# Minibinder edits against a DUF86 domain-containing protein

The target is a DUF86 domain-containing protein from a Candidatus Lokiarchaeota archaeon.

Target sequence: MAYERILQRIAFIENQLNLLEEWSPGNKEEFLGDLKLQAAIERKIQNIIEAVIQICTQLVKFFNLGPPTSEDSILELLKPKLKNYDLIMEFKKLRNFLVHQYIKIDSEKIFSYLKHFQEDTLKIIQEFKEIIK

Starting binder sequence: GEKSLKDDSFLYAVQEKLAEAYAEEYGKPYEAVLNHLVNNREKYRDYLEDYLDVLGISGNQLAAALKDPEKYKKFSDFMISVYFPGLDLNQ

Modelled complex:
């Protein structure tokens, strides 16, 4: 059932956000020196964004917008339906960057971005919850 | 009869096709990709069921698509980009 699949992914995202908060380094220098923590946080960011995009895929069906033909078409179809369309587009760009890393990630930027990422994710899933209510 | 992703042999056949496509795109060993999909069978079954649900296609239509190079390419590109871009093969 479409609602069940969406709810399962929202719960996954909420669990991952709780883990990010628990893992939040209080000290930037400790984060920058901890390669395992950096990799774990990057993987969770990727997993969260993947779940967001998968929810969007189900929303295309929810709004009866016809079958999507590609990842790009999912977001194009949803554009008039989503308040947070621009945030989700930024998430897609970040995920693509993280997946196709050909250069070293700037860990300092990741550390400073983490708070904003969590806040933006909460905005996105709150909108999803209101759409399917 | 009707093809179903609840049939492990059909699921495995689909996973072989996906592992082939992913391994080629990401330059990863085929067996490592396939083992990951099989070791996480329920997760990737759910992704495939999600795809069929959204596209409104049956297991029989998926089975036929895997035999058509053009449809197979569209299927694998969609699955890889939406459901598992950049797998963590240590999982």
């Amino acid at each position: 059932m479409a609602y069940e699949r969406i709810l399962q992914r929202i719960a996954f995202i909420e669990n991952q956000l709780n883990l990010l908060e628990e893992w939040s380094p209080g000290n930037k220098e400790e984060f920058l020196g901890d390669l395992k923590l950096q990799a774990a946080i990057e993987r969770k960011i990727q997993n969260i964004i993947e779940a967001v995009i998968q929810i969007c895929t189900q929303l295309v069906k929810f709004f009866n917008l016809g079958p999507p033909t590609s990842e790009d078409s999912i977001l194009e179809l949803l554009k008039p339906k989503l308040k947070n369309y621009d945030l989700i587009m930024e998430f897609k760009k970040l995920r693509n960057f993280l997946v196709h890393q050909y250069i070293k990630i700037d860990s300092e930027k990741i550390f400073s971005y983490l708070k904003h990422f969590q806040e933006d994710t909460l905005k996105i899933i709150q909108e999803f919850k209101e759409i399917i209510k | 009869g009707e093809k179903s992703l609840k049939d492990d042999s059909f699921l495995y056949a689909v996973q072989e096709k996906l592992a082939e496509a992913y391994a080629e795109e990401y330059g990863k060993p085929y067996e490592a990709v396939l083992n990951h999909l099989v070791n996480n069978r329920e997760k990737y079954r759910d992704y495939l069921e999600d795809y069929l649900d959204v596209l409104g296609i049956s297991g029989n239509q998926l089975a036929a698509a895997l035999k058509d190079p053009e449809k197979y390419k569209k299927f694998s590109d969609f699955m890889i980009s939406v459901y598992f871009p950049g797998l963590d093969l240590n999982q």

All structures and changes in binding described here are computational predictions, and none has been confirmed by measurement.

## Where helices 3 and 5 meet the target

The first mutant changes the binder's Val54 to Thr and is predicted to bind much more weakly than the starting design. Val54, on helix 3, rests against the target's Thr57, Gln58 and Pro68, whereas the mutant has no reliable docked position. Threonine has almost the shape of valine, with a hydroxyl in place of a methyl, so the likely problem is polarity at a packed site.

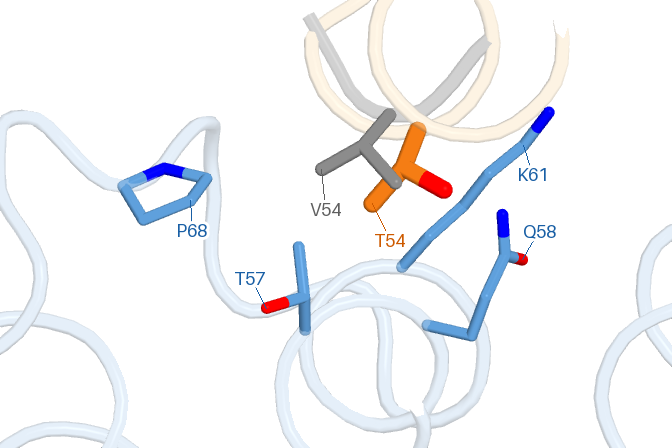
Val54 to Thr laid onto the earlier pose beside target Thr57, Gln58, Lys61 and Pro68, with the old side chain gray, the new one orange and target residues blue. Each close-up shows one of several predicted models, with close polar atoms joined by dashes; the text counts only contacts that most of the models share.

Leu55 to Ile together with Tyr83 to Phe is predicted to weaken binding greatly. Leu55, on helix 3, only grazes the target's Pro67 and Pro68, while Tyr83, on helix 5, lies against target Gln54. Both edits are conservative, yet the model cannot place this mutant with confidence. Either the branching of isoleucine next to the backbone or the missing tyrosine hydroxyl could be responsible.

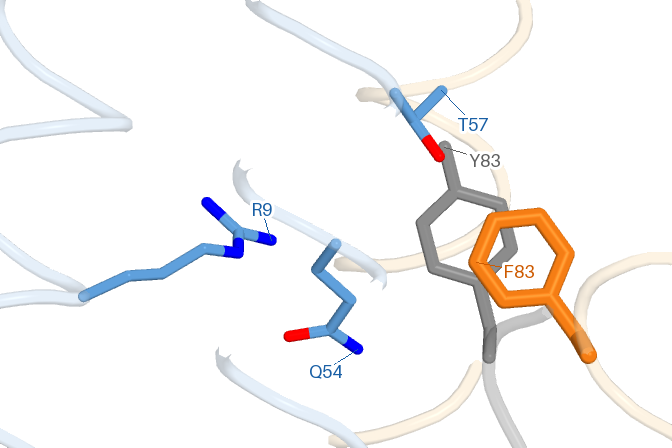
Tyr83 to Phe, with target Arg9, Gln54 and Thr57.

Changing Leu55 to Phe and Tyr83 to Arg gives a mutant predicted to bind far more weakly. No dependable complex emerges. A rigid ring may fit poorly beside the target's prolines, and a flexible, charged arginine may be a poor substitute for a flat ring against target Gln54. The two effects cannot be separated.

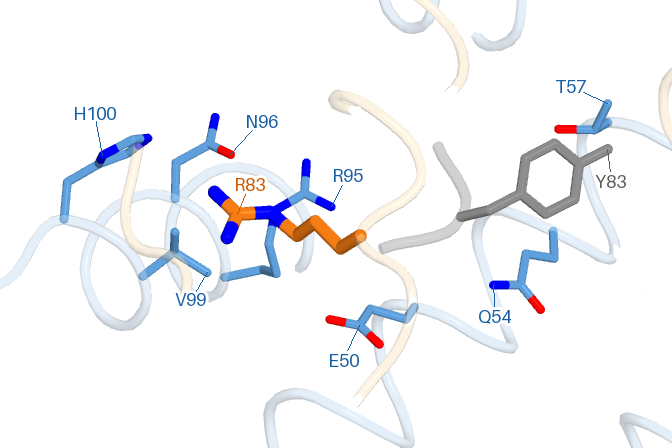
Tyr83 to Arg laid onto the earlier pose, with target residues including Glu50, Gln54, Thr57 and Arg95.

Phe78 to Gly is predicted to weaken binding. From helix 5, the phenyl ring covers the target's Thr57, Ile74 and the loop of Pro68, Thr69 and Ser70. Glycine keeps no lasting contact, and the binder shifts: its Val82 leaves target Glu71 and its Pro85 leaves target Arg95. The new pose has gains, including a salt bridge from binder Lys43 to target Glu50, but they apparently cannot replace the surface the ring covered.

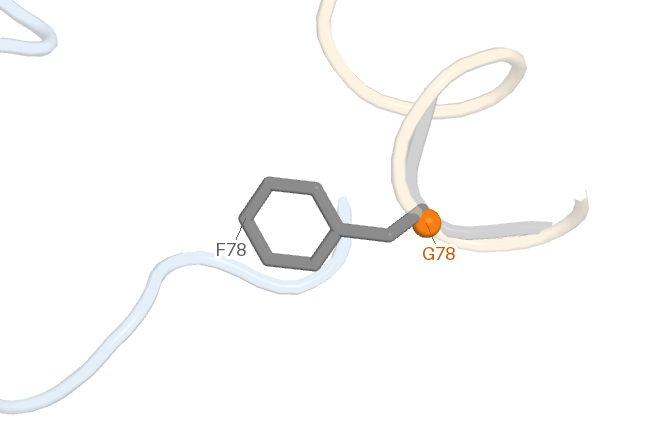
Phe78 to Gly, with the old binder laid onto the new pose and no target residue close enough to be drawn.

The mutant combining Asp50 to Gln with Gly86 to His is predicted to bind much more weakly. Asp50, on helix 3, forms a salt bridge with target Arg5 and a hydrogen bond with target Gln58, packing against both. Gly86, in a loop, just brushes the target's Arg43, Gln46 and Val99. The mutant docks without confidence, which could reflect the lost negative charge, added bulk in the loop, or both.

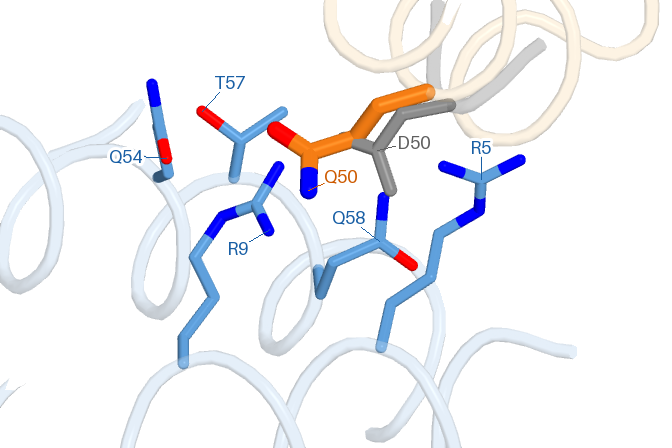
Asp50 to Gln, with target Arg5, Arg9, Gln54, Thr57 and Gln58.

For Val54 to Gln paired with Asp88 to Trp, the prediction is again far weaker binding, and there is no trustworthy pose. Glutamine brings a long polar side chain to the spot where valine meets target Thr57, Gln58 and Pro68. Tryptophan removes the charge with which Asp88, a loop residue, pairs with target Arg43.

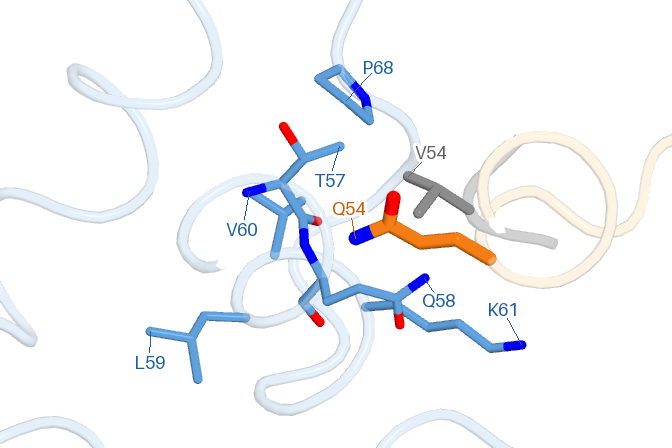
Val54 to Gln in the double mutant, laid onto the earlier pose near target Thr57, Gln58, Lys61 and Pro68.

Val54 to Gln alone is also predicted to weaken binding sharply. The model still cannot settle on a complex, so this edit is enough to account for the previous result, and the effect of Trp88 remains unknown. As with threonine, a polar group seems unwelcome against target Thr57 and Pro68.

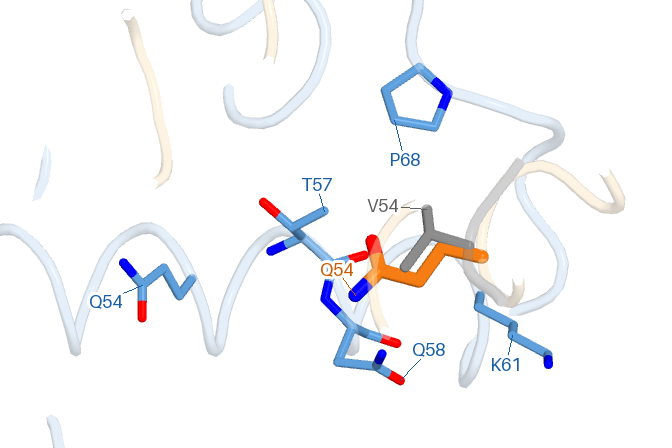
Val54 to Gln alone, laid onto the earlier pose with target Gln54, Thr57, Gln58, Lys61 and Pro68.

Leu55 to Met is predicted to bind much more tightly, and this mutant replaces the starting design as the running best. Where leucine only skimmed target Pro67 and Pro68, methionine lies against Pro68. Its unbranched, flexible chain can plausibly reach and adapt to the nonpolar proline ring, extending the patch made by binder Val54 and Phe78. The gain comes even though binder Asp46 loses a backbone hydrogen bond to target Arg5.

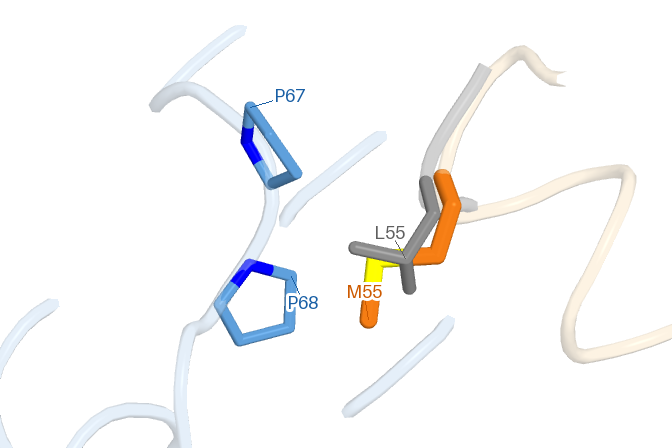
Leu55 to Met, with target Pro67 and Pro68.

On this Met55 background, Phe78 to Asp with Asp88 to Asn is predicted to weaken binding severely. No convincing pose remains. Asp88 by now only brushes target Arg43, so suspicion falls mainly on putting a small, charged side chain where the ring covered target Pro68 and Ile74, although the pair does not prove it.

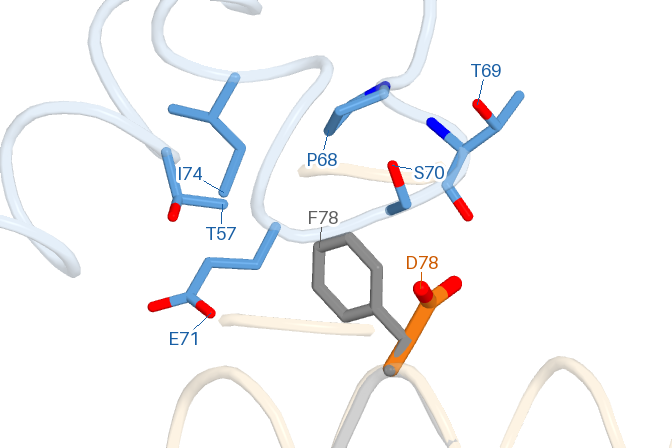
Phe78 to Asp laid onto the earlier pose, with target Thr57, Pro68, Thr69, Ser70, Glu71 and Ile74.

With Asp53 to Gln, the binder is predicted to bind more weakly. On helix 3, Asp53 packs and forms a salt bridge with target Lys61. Glutamine gives up both, though it keeps the hydrogen bond to target Gln58 and the backbone hydrogen bond to Lys61, and picks up contact with target Met1. Binder Glu49 also loses its salt bridge to target Arg5. The charge itself appears to matter here, beyond hydrogen bonding.

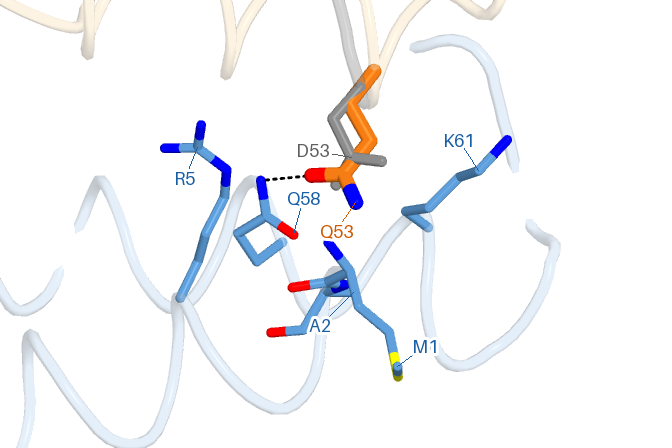
Asp53 to Gln, with target Met1, Ala2, Arg5, Gln58 and Lys61.

Val82 to Leu is predicted to weaken binding substantially. Valine, on helix 5, sits against target Glu71, whereas leucine reaches target Ile53, Thr57 and Ile74 instead. That looks like a good hydrophobic match, and binder Met55 gains target Pro67 while binder Asp46 regains its backbone hydrogen bond to target Arg5. However, binder Asp53 loses its hydrogen bond to target Gln58. The larger side chain may disturb how the helices seat, but the contacts do not explain so large a loss.

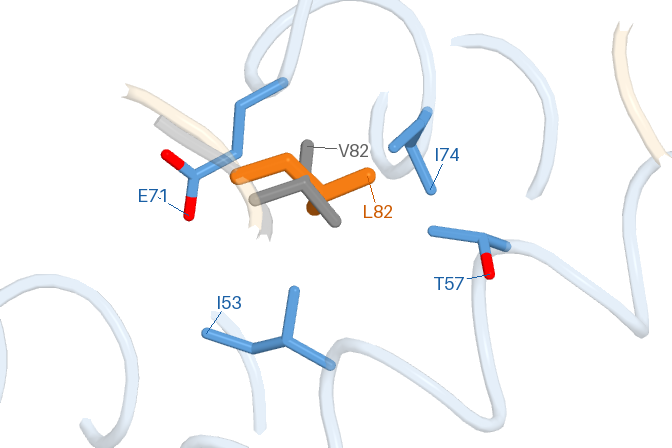
Val82 to Leu, with target Ile53, Thr57, Glu71 and Ile74.

## The periphery of the interface

Tyr26 to Lys with Ala64 to Ser is predicted to strengthen binding, and both edits enter the running best. Tyr26, on helix 1, touched target His100 in the starting design but has no stable contact in the Met55 design, and neither does Lys26. Position 64, on helix 4, makes none before or after. The contacts offer no explanation, and neither edit can be credited separately.

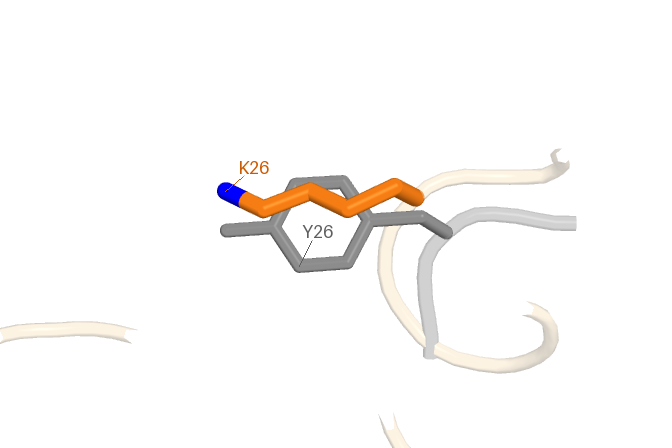
Tyr26 to Lys, with no target residue near enough to be drawn.

Lys28 to Glu with Glu42 to Asp leaves predicted binding about the same, and the running best is retained. The loop residue Lys28 donates a hydrogen bond to target Gln101, which glutamate does not preserve. Position 42, on helix 3, has no persistent contact with either side chain. The hydrogen bond seems dispensable, as exposed polar contacts often are.

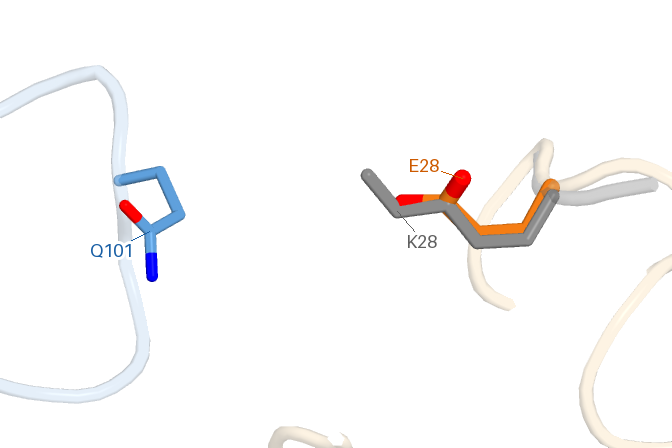
Lys28 to Glu, with target Gln101.

## The helical face opposite target Arg5, Gln54 and Pro68

Combining Asp50 to Gln with Phe78 to Leu is predicted to weaken binding greatly. In the running best, Asp50 forms salt bridges with both Arg5 and Arg9 of the target, which a neutral amide cannot do. Leucine stays hydrophobic but lacks the broad face that Phe78 lays over the target's Pro68 loop. The mutant has no reliable pose, and either edit could be the cause.

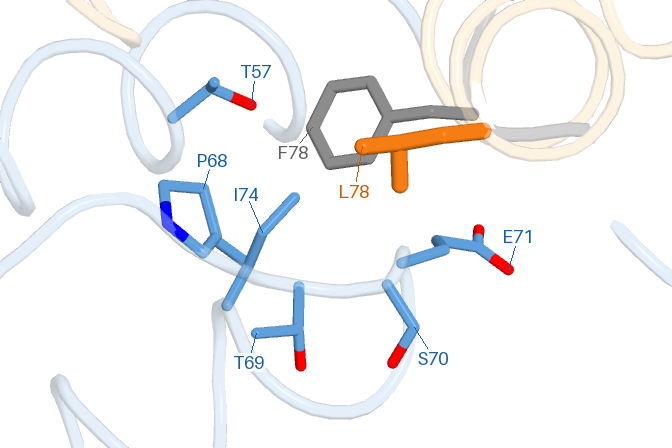
Phe78 to Leu laid onto the earlier pose, with target Thr57, Pro68, Thr69, Ser70, Glu71 and Ile74.

The mutant with Tyr47 to Trp and Val82 to Tyr is predicted to bind far more weakly. On helix 3, Trp47 keeps the tyrosine's contact with target Gln54 and adds target Glu50. Tyr82 leaves target Glu71 for Ile53 and Ile74, hydrogen bonding to the Ile53 backbone. Despite new polar contacts from binder Lys43 and Asp46, established ones go: binder Asp50 stops packing on target Gln58, Asp53 loses its backbone hydrogen bond to target Lys61, and Tyr83 leaves target Gln54. The extra bulk may be pushing the helices out of register.

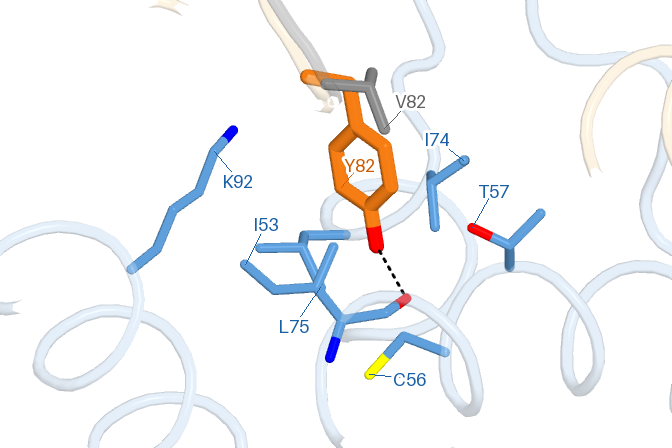
Val82 to Tyr, with the old binder laid onto the new pose near target residues including Ile53, Thr57 and Ile74.

Val54 to His with Ser81 to Gln brings a large predicted weakening of binding. The model finds no clear way to dock it. Ser81, on helix 5, lies against target Glu71, and a longer side chain might crowd it. Histidine, bulky and polar against target Thr57, Gln58 and Pro68, fits the pattern of the other Val54 edits, though it is not tested alone.

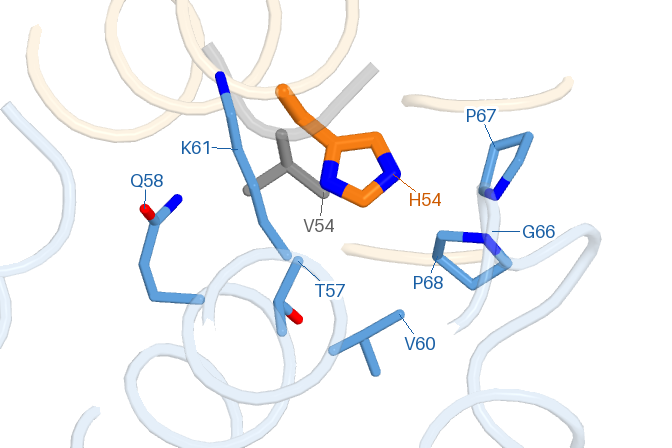
Val54 to His, with target residues including Thr57, Gln58, Lys61, Pro67 and Pro68.

Lys3 to Arg with Asp46 to Trp is predicted to bind more tightly, and becomes the running best. Position 3, in a loop, makes no lasting contact either way. On helix 3, Trp46 trades the aspartate's salt bridges with target Arg5 and Arg9 for packing against Arg5, Gln8 and Arg9, a hydrogen bond to Gln8 and a backbone hydrogen bond to Arg5. Binder Val82 also gains a backbone hydrogen bond to target Gln54. Indole rings stack well on arginine, and binder Glu49 and Asp50 still supply negative charge, so Trp46 is the likelier contributor, although it is not isolated.

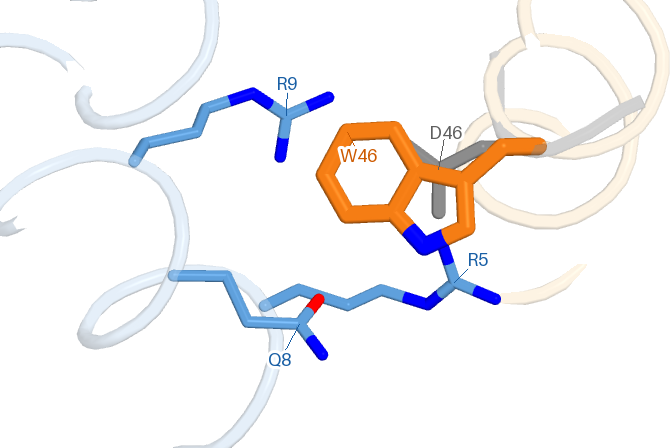
Asp46 to Trp, with target Arg5, Gln8 and Arg9.

Ser81 to Leu with Val82 to Leu is predicted to bind much more weakly. Leu81 stays against target Glu71 but loses the backbone hydrogen bond to target Arg95. Leu82 again abandons Glu71, this time for target Thr57 and Ile74. Binder Met55 gains target Pro67, but Phe78 comes off target Thr57 and Pro85 off target Arg95. Together with the single Leu82 mutant, this suggests that bulk here displaces useful contacts nearby.

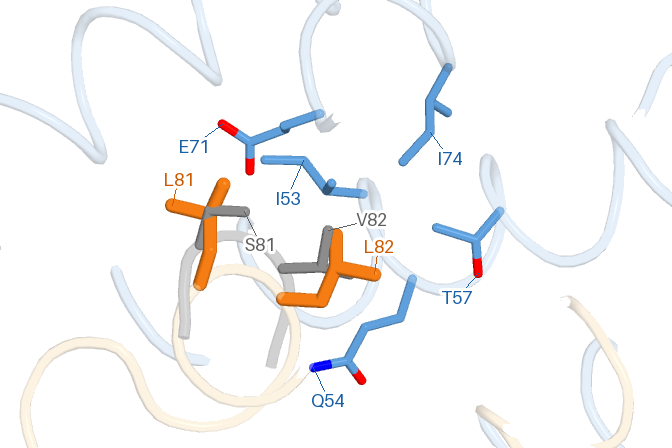
Ser81 to Leu and Val82 to Leu, with target Ile53, Gln54, Thr57, Glu71 and Ile74.

Val54 to Glu is predicted to weaken binding drastically. Valine's fit against target Thr57, Gln58 and Pro68 gives way to a complex the model cannot place with any certainty. Burying a carboxylate there is probably costly, even with target Lys61 nearby.

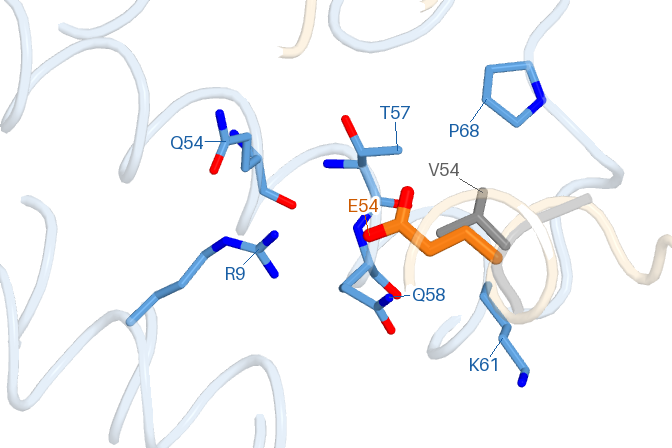
Val54 to Glu laid onto the earlier pose, with target Arg9, Gln54, Thr57, Gln58, Lys61 and Pro68.

## What the target wants from a binder

The best design overall carries Lys3 to Arg, Tyr26 to Lys, Asp46 to Trp, Leu55 to Met and Ala64 to Ser. It has a confidently modelled interface and is predicted to bind much more tightly than the starting design.

Final binder sequence: GERSLKDDSFLYAVQEKLAEAYAEEKGKPYEAVLNHLVNNREKYRWYLEDYLDVMGISGNQLASALKDPEKYKKFSDFMISVYFPGLDLNQ

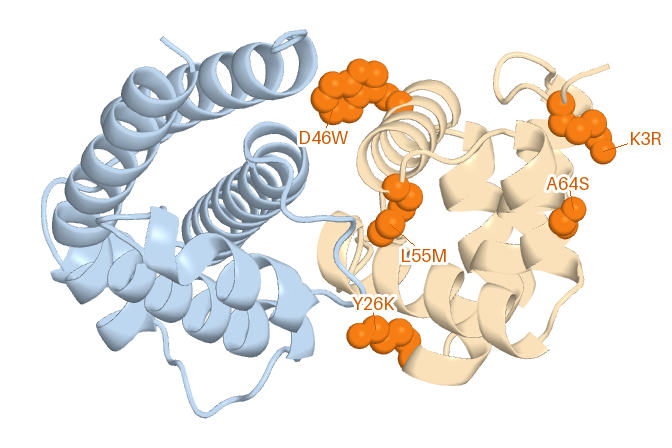
The final complex, with the target pale blue, the binder pale orange and the side chains that differ from the start as orange spheres.

The predictions favor nonpolar cover for the target's Pro68, Thr57 and Ile74: a compact valine at binder position 54, a flexible methionine at 55 and a broad aromatic ring at 78. Methionine is the only gain traced to a single edit.

Facing the target's Arg5, Arg9 and Lys61, they favor acidic side chains on helix 3. The evidence is direct for binder Asp53 and only suggestive for Asp50. With those charges and Glu49 in place, position 46 appears well served by a tryptophan lying across the arginines. Against target Gln54, the binder retains Tyr47 and Tyr83, though neither is tested alone, and near target Glu71 the small Ser81 and Val82 are preferred.

The predictions argue against polar or charged side chains at binder position 54, removing the ring at 78, neutralizing the acids at 50 and 53, and enlarging 82, even when the larger residue reaches new hydrophobic surface.